# Reading a minibinder's interface, one side chain at a time

The starting design is a helical minibinder of 72 residues that lays its first two helices against mitochondrial succinate dehydrogenase assembly factor 2 from Spirurina. All structures and binding outcomes here are predictions, with no experiments behind them.

Target sequence: MRPHSRMLSGLGRFYSSTAVERTGEETEALRARLLYQSKKRGILENDIIIGGFAEEALSGMSREELLEYDSVINGEHMEWDLFYFMSGKKEPPKELQESAVFRRIRDYVKQKSVDVKP

Starting design: ERRREAYRRLRRYFRREFNYLMRRYPESEEVKEAWRYLILAGKRAMRRGEPFSREDIAVLARLLEELRRELQ

Computed backbone of the complex, before any changes:
Amino acid sequence: MRPHSRMLSGLGRFYSSTAVERTGEETEALRARLLYQSKKRGILENDIIIGGFAEEALSGMSREELLEYDSVINGEHMEWDLFYFMSGKKEPPKELQESAVFRRIRDYVKQKSVDVKP
Amino acid sequence: ERRREAYRRLRRYFRREFNYLMRRYPESEEVKEAWRYLILAGKRAMRRGEPFSREDIAVLARLLEELRRELQ
Repeated sequence: MRPHSRMLSGLGRFYSSTAVERTGEETEALRARLLYQSKKRGILENDIIIGGFAEEALSGMSREELLEYDSVINGEHMEWDLFYFMSGKKEPPKELQESAVFRRIRDYVKQKSVDVKP
Repeated sequence: ERRREAYRRLRRYFRREFNYLMRRYPESEEVKEAWRYLILAGKRAMRRGEPFSREDIAVLARLLEELRRELQ
């Protein structure tokens, strides 16, 4: 549909993006969008960390986990701050500390960046 | 500092507006391409240690207006 008007003008399906976003179809569109946005961050470090995490993890996330992930990667934090939070170089704010999805990203970073010998 | 805060506010504005369009129109290739431009503009700003360039602001604002007109 050409950017969208056809979705609006009386075709089957699927169109109110809001309604779709609240159904199972919304979930797969959300997953695809988050994968795209994960690979387009703005600093190389985050392209690698967030993009790499997304390639391993997004396919297995529930819709609620995807919504939480959306808030983490598309929230108000600058890319450098997000990098410092994910890499453990700076203490994350409380809402990220309490996010199970954010903790998964931190664990991912620890596992990938730390195979420092015992 | 005042310039860093101004950049953060402007980045927050554009990210919020384009992300809303991404959520509302998840199949729109034009919205995805606008998002890509936003990210590239941010990369240029970070590389220079400055806010978005005047040129990038103008493009982002025009993209936002065009998408709103076409989609809404």

On the binder's first helix, Tyr7, Arg8 and Arg11 gather around target Met78. Further along, Asn19, Met22 and Arg23 meet the target helix carrying Arg33, Tyr36 and Gln37. The binder's second helix rests on that same helix through Lys32 and Trp35, then follows a target loop from Lys40 to Ile43.

## Trial 1: Met46 to Glu

Met46, on the binder's second helix, rests against target Ile43. Swapping it for glutamate is predicted to be neutral, so the starting design stays.

The binder shifts, and Glu46 meets target Met78 instead. Binder Arg11 gains a hydrogen bond to the backbone of target His77, while binder Trp35 loses target Tyr36. These changes may roughly cancel.

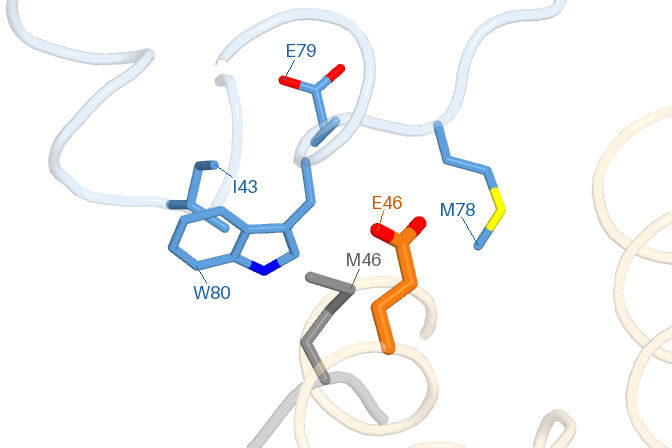
Met46 to Glu, with the old side chain in gray, the new one in orange, and target Ile43, Met78, Glu79 and Trp80 in blue. Each close-up shows one of several predicted models, with close polar atoms joined by dashes; the description keeps to bonds found in a majority of the models.

## Trial 2: Arg12 to Asn

Arg12 sits on the binder's first helix with no lasting target contact. With asparagine there, computed binding goes up sharply, and this becomes the best design so far.

Asn12 settles against target Glu76, and in the shifted pose binder Arg11 hydrogen-bonds to the backbone of target His77. A shorter, uncharged residue may let this arginine-rich helix seat better. The backbone bond also appears in the neutral first trial, so it is unlikely to be the whole explanation.

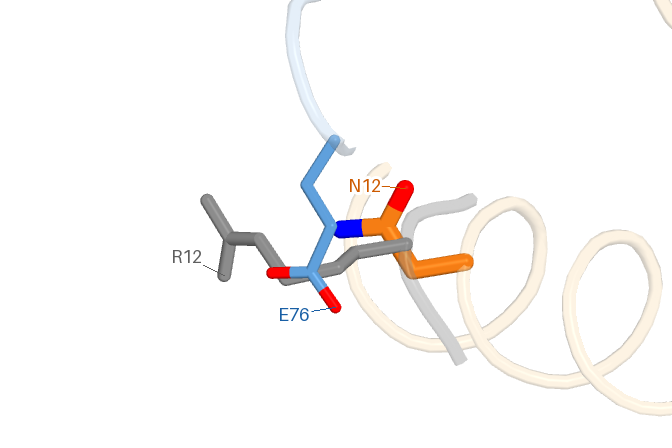
Arg12 to Asn beside target Glu76.

## Trial 3: Trp35 to Tyr

On the binder's second helix, Trp35 lies across target Tyr36 and Gln37. The swap to tyrosine is predicted to be strongly deleterious.

The smaller ring keeps only Gln37, and binder Asn19 loses its hydrogen bond to target Arg33. In this setting, tyrosine seems unable to cover the same surface.

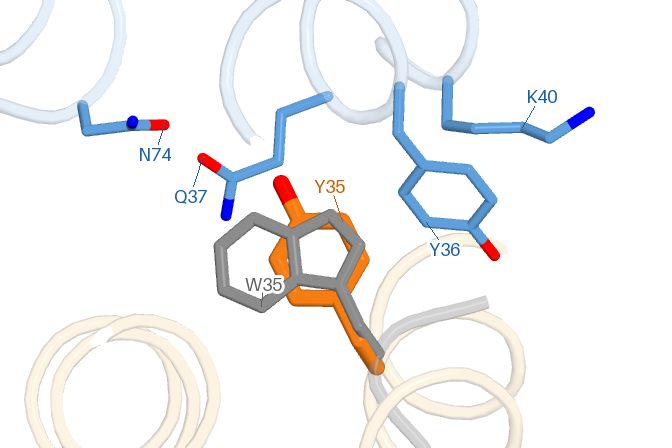
Trp35 to Tyr with target Tyr36, Gln37, Lys40 and Asn74.

## Trial 4: Tyr25 to Leu

Tyr25, in the loop after the binder's first helix, has no consistent partner on the target. Leucine sends computed binding far down.

The variant has no reliable placement, and direct contacts do not explain why. The aromatic ring may support the turn between the binding helices.

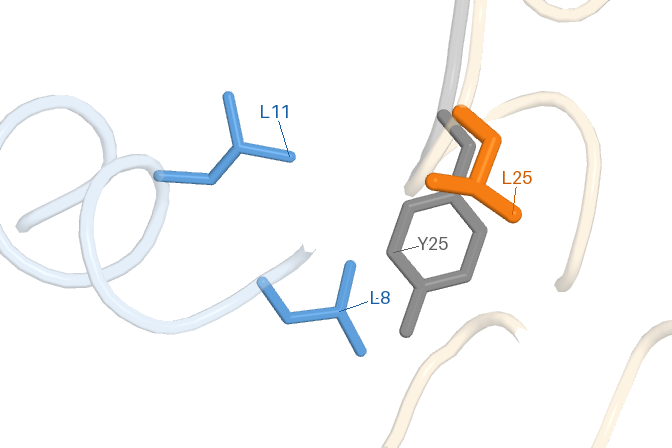
Tyr25 to Leu, overlaid on the earlier pose, with target Leu8 and Leu11.

## Trial 5: Arg15 to Thr

Arg15, on the binder's first helix, hydrogen-bonds to target Asn74 and the backbone of Ile73, while lying near the target's like-charged Arg41. Threonine is predicted to be highly deleterious.

No convincing bound arrangement emerges. Threonine removes the possible repulsion, but it is probably too short to make those bonds, and it suits a helix less well.

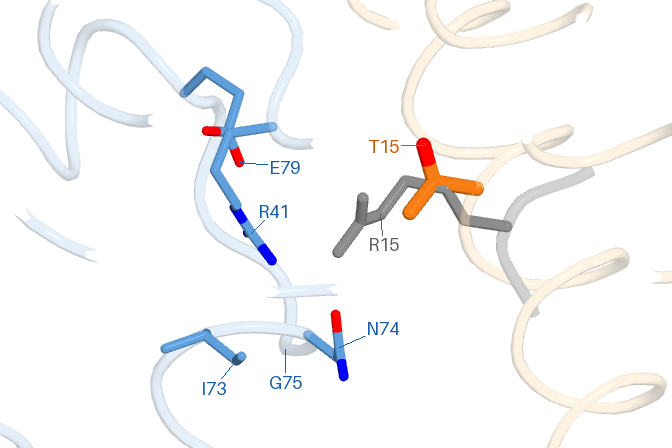
Arg15 to Thr near target Arg41, Ile73 and Asn74.

## Trial 6: Glu70 to Leu

Glu70, on the binder's third helix, only grazes target His4. Computed binding goes down steeply when it becomes leucine.

The pose moves, and Leu70 finds no regular partner. So faint a contact hardly explains the loss, though removing a negative charge from an arginine-rich binder might matter.

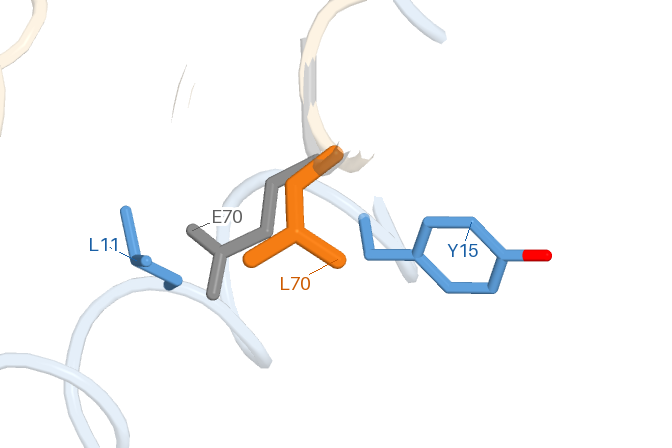
Glu70 to Leu, with the old binder overlaid on the new pose, alongside target Leu11 and Tyr15.

## Trial 7: Tyr7 to Arg

Early in the binder's first helix, Tyr7 presses against target Met78. An arginine here is predicted to be strongly deleterious.

Arg7 makes no sustained target contact, and binder Arg15 loses its bond to the backbone of target Ile73. Methionine pairs well with aromatic rings, and a flexible, charged chain is probably a poor substitute.

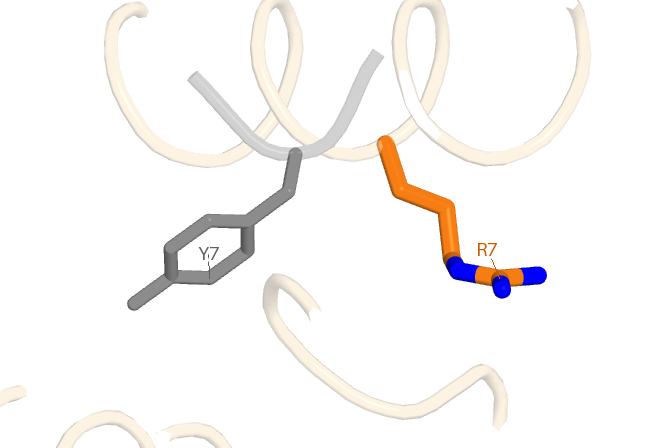
Tyr7 to Arg, with the old binder overlaid on the new pose and no target residue close enough to draw.

## Trial 8: Ile39 to Met

From the binder's second helix, Ile39 lightly brushes target Lys40, Arg41 and Gly42. With methionine, computed binding goes down by a wide margin.

The binder's position becomes uncertain. Those light contacts offer little explanation, although the longer chain may fit poorly beside the target loop.

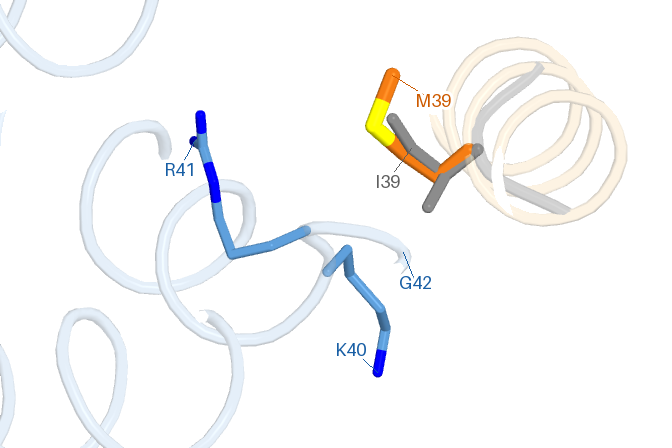
Ile39 to Met, overlaid on the earlier pose, with target Lys40, Arg41 and Gly42.

## Trial 9: Trp35 to Thr

This swap puts threonine in place of the binder ring that spans target Tyr36 and Gln37. It is predicted to be severely deleterious.

The complex cannot be modelled with confidence. A small polar side chain likely leaves much of that patch uncovered.

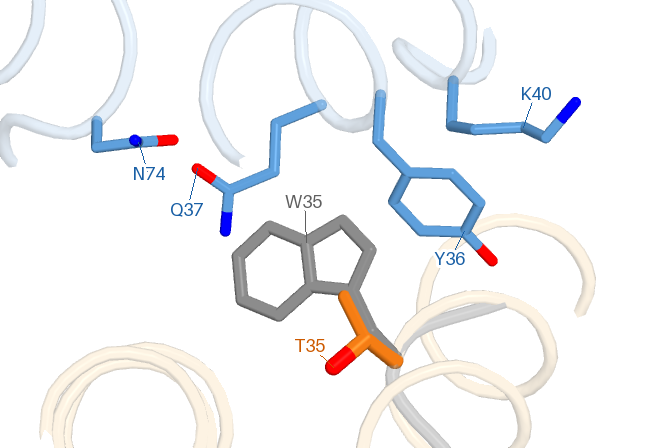
Trp35 to Thr, overlaid on the earlier pose, with target Tyr36, Gln37, Lys40 and Asn74.

## Trial 10: Arg8 to Tyr

Arg8 is another residue of the binder's first helix that leans on target Met78. Tyrosine takes computed binding sharply down.

There is no dependable pose to inspect. A second rigid ring beside binder Tyr7 may crowd a space that flexible arginine can fit.

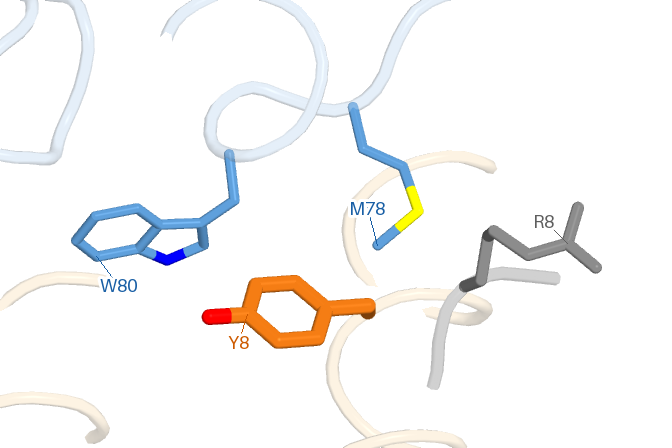
Arg8 to Tyr beside target Met78 and Trp80.

## Trial 11: Arg11 to Lys

Binder Arg11 touches target Met78, forms a salt bridge with Glu79 and hydrogen-bonds to the His77 backbone. The swap to lysine is predicted to be highly deleterious.

No clear binding mode remains. Lysine keeps the charge, so the site probably depends on arginine's reach and its branched tip, which can serve several partners at once.

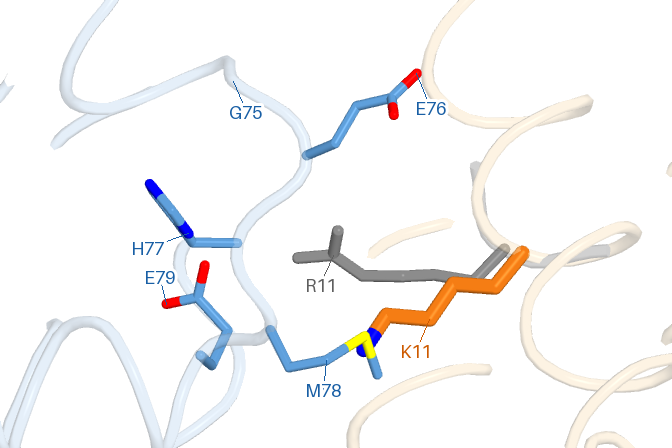
Arg11 to Lys, overlaid on the earlier pose, with target His77, Met78 and Glu79.

## Trial 12: Arg36 to Tyr

Arg36, on the binder's second helix, just skims the target's Tyr36. Tyrosine is predicted to be beneficial, and it joins Asn12 in the best design so far.

The new ring lies against target Lys40, and the pose shifts, with binder Arg15 giving up its bond to target Asn74. An aromatic face suits lysine's long, positively tipped chain, which may outweigh that loss.

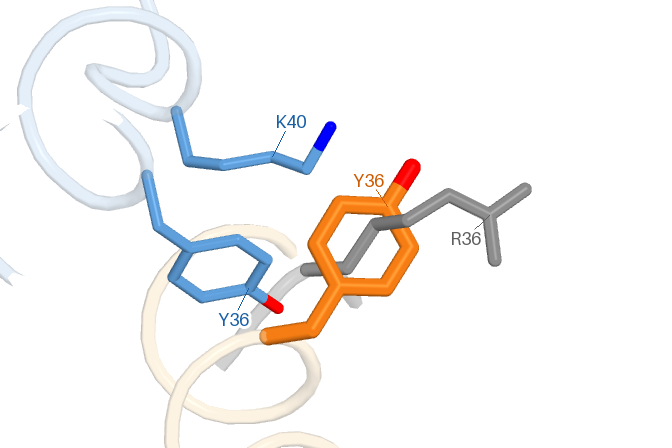
Binder Arg36 to Tyr beside target Tyr36 and Lys40.

## Trial 13: Arg23 to Tyr

Late in the binder's first helix, Arg23 forms a salt bridge with target Asp70 and touches target Glu25 and the like-charged Arg33. Computed binding goes far down with tyrosine.

The variant finds no trustworthy placement. The salt bridge, which tyrosine cannot make, is probably worth more than any relief from repulsion.

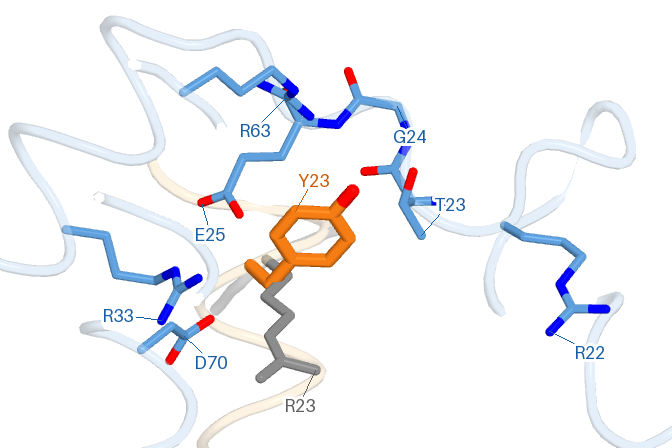
Arg23 to Tyr, overlaid on the earlier pose, with target Glu25, Arg33 and Asp70.

## Trial 14: Arg11 to Lys

This swap returns in a binder that now has tyrosine at position 36, with Arg11 still engaging target His77, Met78 and Glu79. Once more it is predicted to be strongly deleterious.

The pose is again uncertain, supporting the idea that charge alone is not enough here.

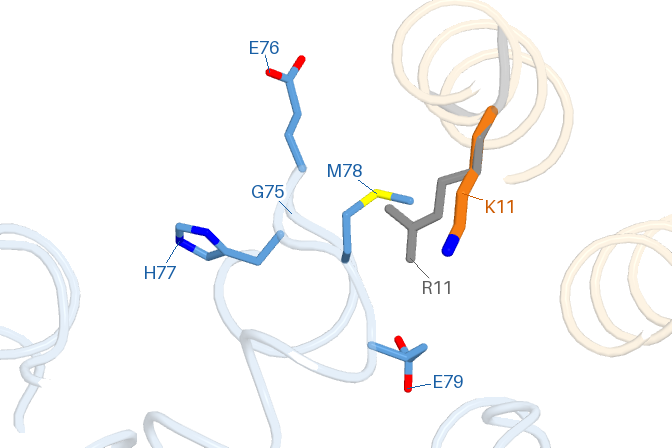
Arg11 to Lys, overlaid on the earlier pose, along target Gly75 through Glu79.

## Trial 15: Trp35 to Tyr

Binder Trp35 still covers target Tyr36 and Gln37, but its own neighbor at position 36 is now tyrosine. With Trp35 swapped for tyrosine too, computed binding goes up, making this the best design so far.

Tyr35 now holds both target residues, whereas in trial 3 it keeps only Gln37. Those two variants differ only at binder position 36, so the neighboring tyrosine probably seats the helix where a smaller ring can reach.

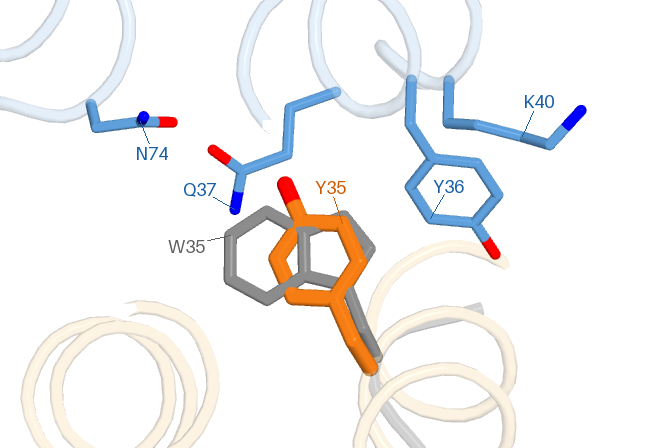
Trp35 to Tyr among target Tyr36, Gln37, Lys40 and Asn74.

## Trial 16: Met46 to Gln

Binder Met46 continues to rest on target Ile43. Glutamine is predicted to be deleterious.

Gln46 only brushes target Ile43 and Trp80. As the binder moves, its Arg8 loses target Met78 and its Tyr35 loses target Tyr36. Since glutamate is tolerated in the starting design, the cost may come from packing lost without compensation, more than from polarity itself.

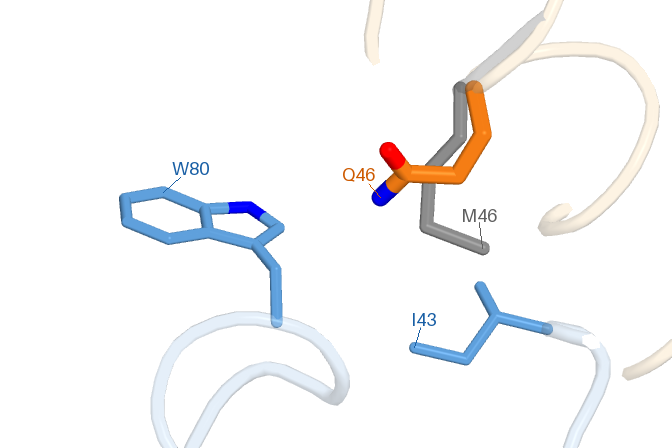
Met46 to Gln, with the old binder overlaid on the new pose, near target Ile43 and Trp80.

## Trial 17: Met22 to Tyr

Met22, on the binder's first helix, nestles among target Arg33, Tyr36 and Gln37. Computed binding goes down with tyrosine.

The ring touches the same residues in a shifted pose, so the contacts leave the result unexplained. Flexible methionine may simply follow this surface better.

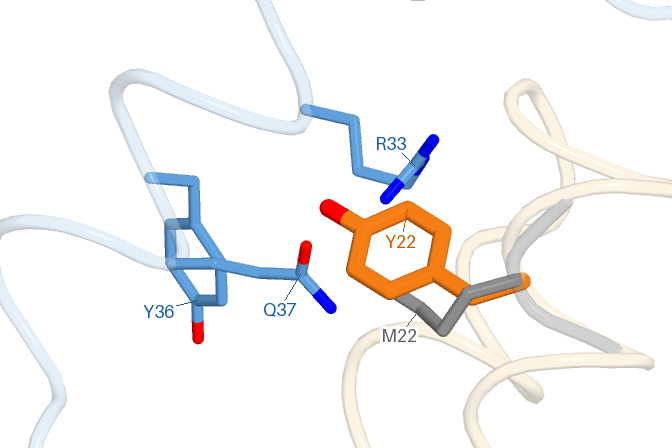
Met22 to Tyr among target Arg33, Tyr36 and Gln37.

## What this target wants from a binder

The best design overall comes from trial 15 and combines Arg12 to Asn, Trp35 to Tyr and Arg36 to Tyr. Its computed binding is far above that of the start, and its interface is predicted with confidence.

Final design: ERRREAYRRLRNYFRREFNYLMRRYPESEEVKEAYYYLILAGKRAMRRGEPFSREDIAVLARLLEELRRELQ

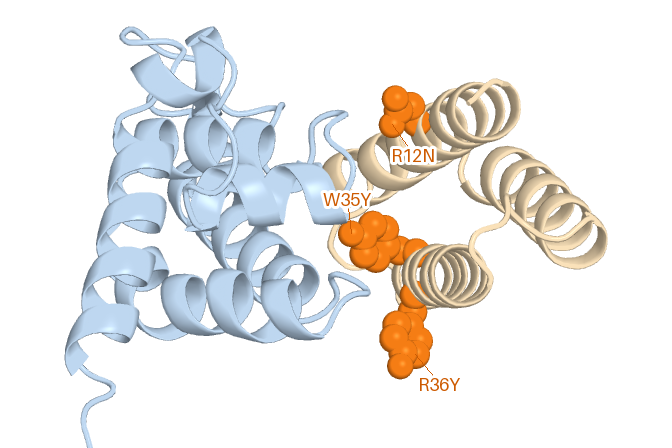
The final complex, with the target in pale blue, the binder in pale orange and side chains that differ from the start as orange spheres.

Along the target stretch from Ile73 to Glu79, the predictions favor binder Tyr7 and Arg8 against Met78, with arginines at positions 11 and 15 to reach the backbone and, for Arg11, Glu79. Target Glu76 is met by the binder's small, neutral Asn12 and a salt bridge from Arg16.

Around target Arg33 to Lys40, they favor hydrogen-bonding Asn19, flexible Met22 and aromatic rings at binder positions 35 and 36, with tyrosine preferred at 35 only alongside tyrosine at 36. At the edges, binder Arg23 supplies a positive charge for target Asp70, and Met46 a nonpolar surface for target Ile43.

The predictions argue against lysine at binder position 11, threonine at 15 or 35, arginine at 7, tyrosine at 8, 22 or 23, and glutamine at 46. They also favor keeping binder Tyr25, Ile39 and Glu70, where the swaps tried are costly even though these residues touch the target little or not at all.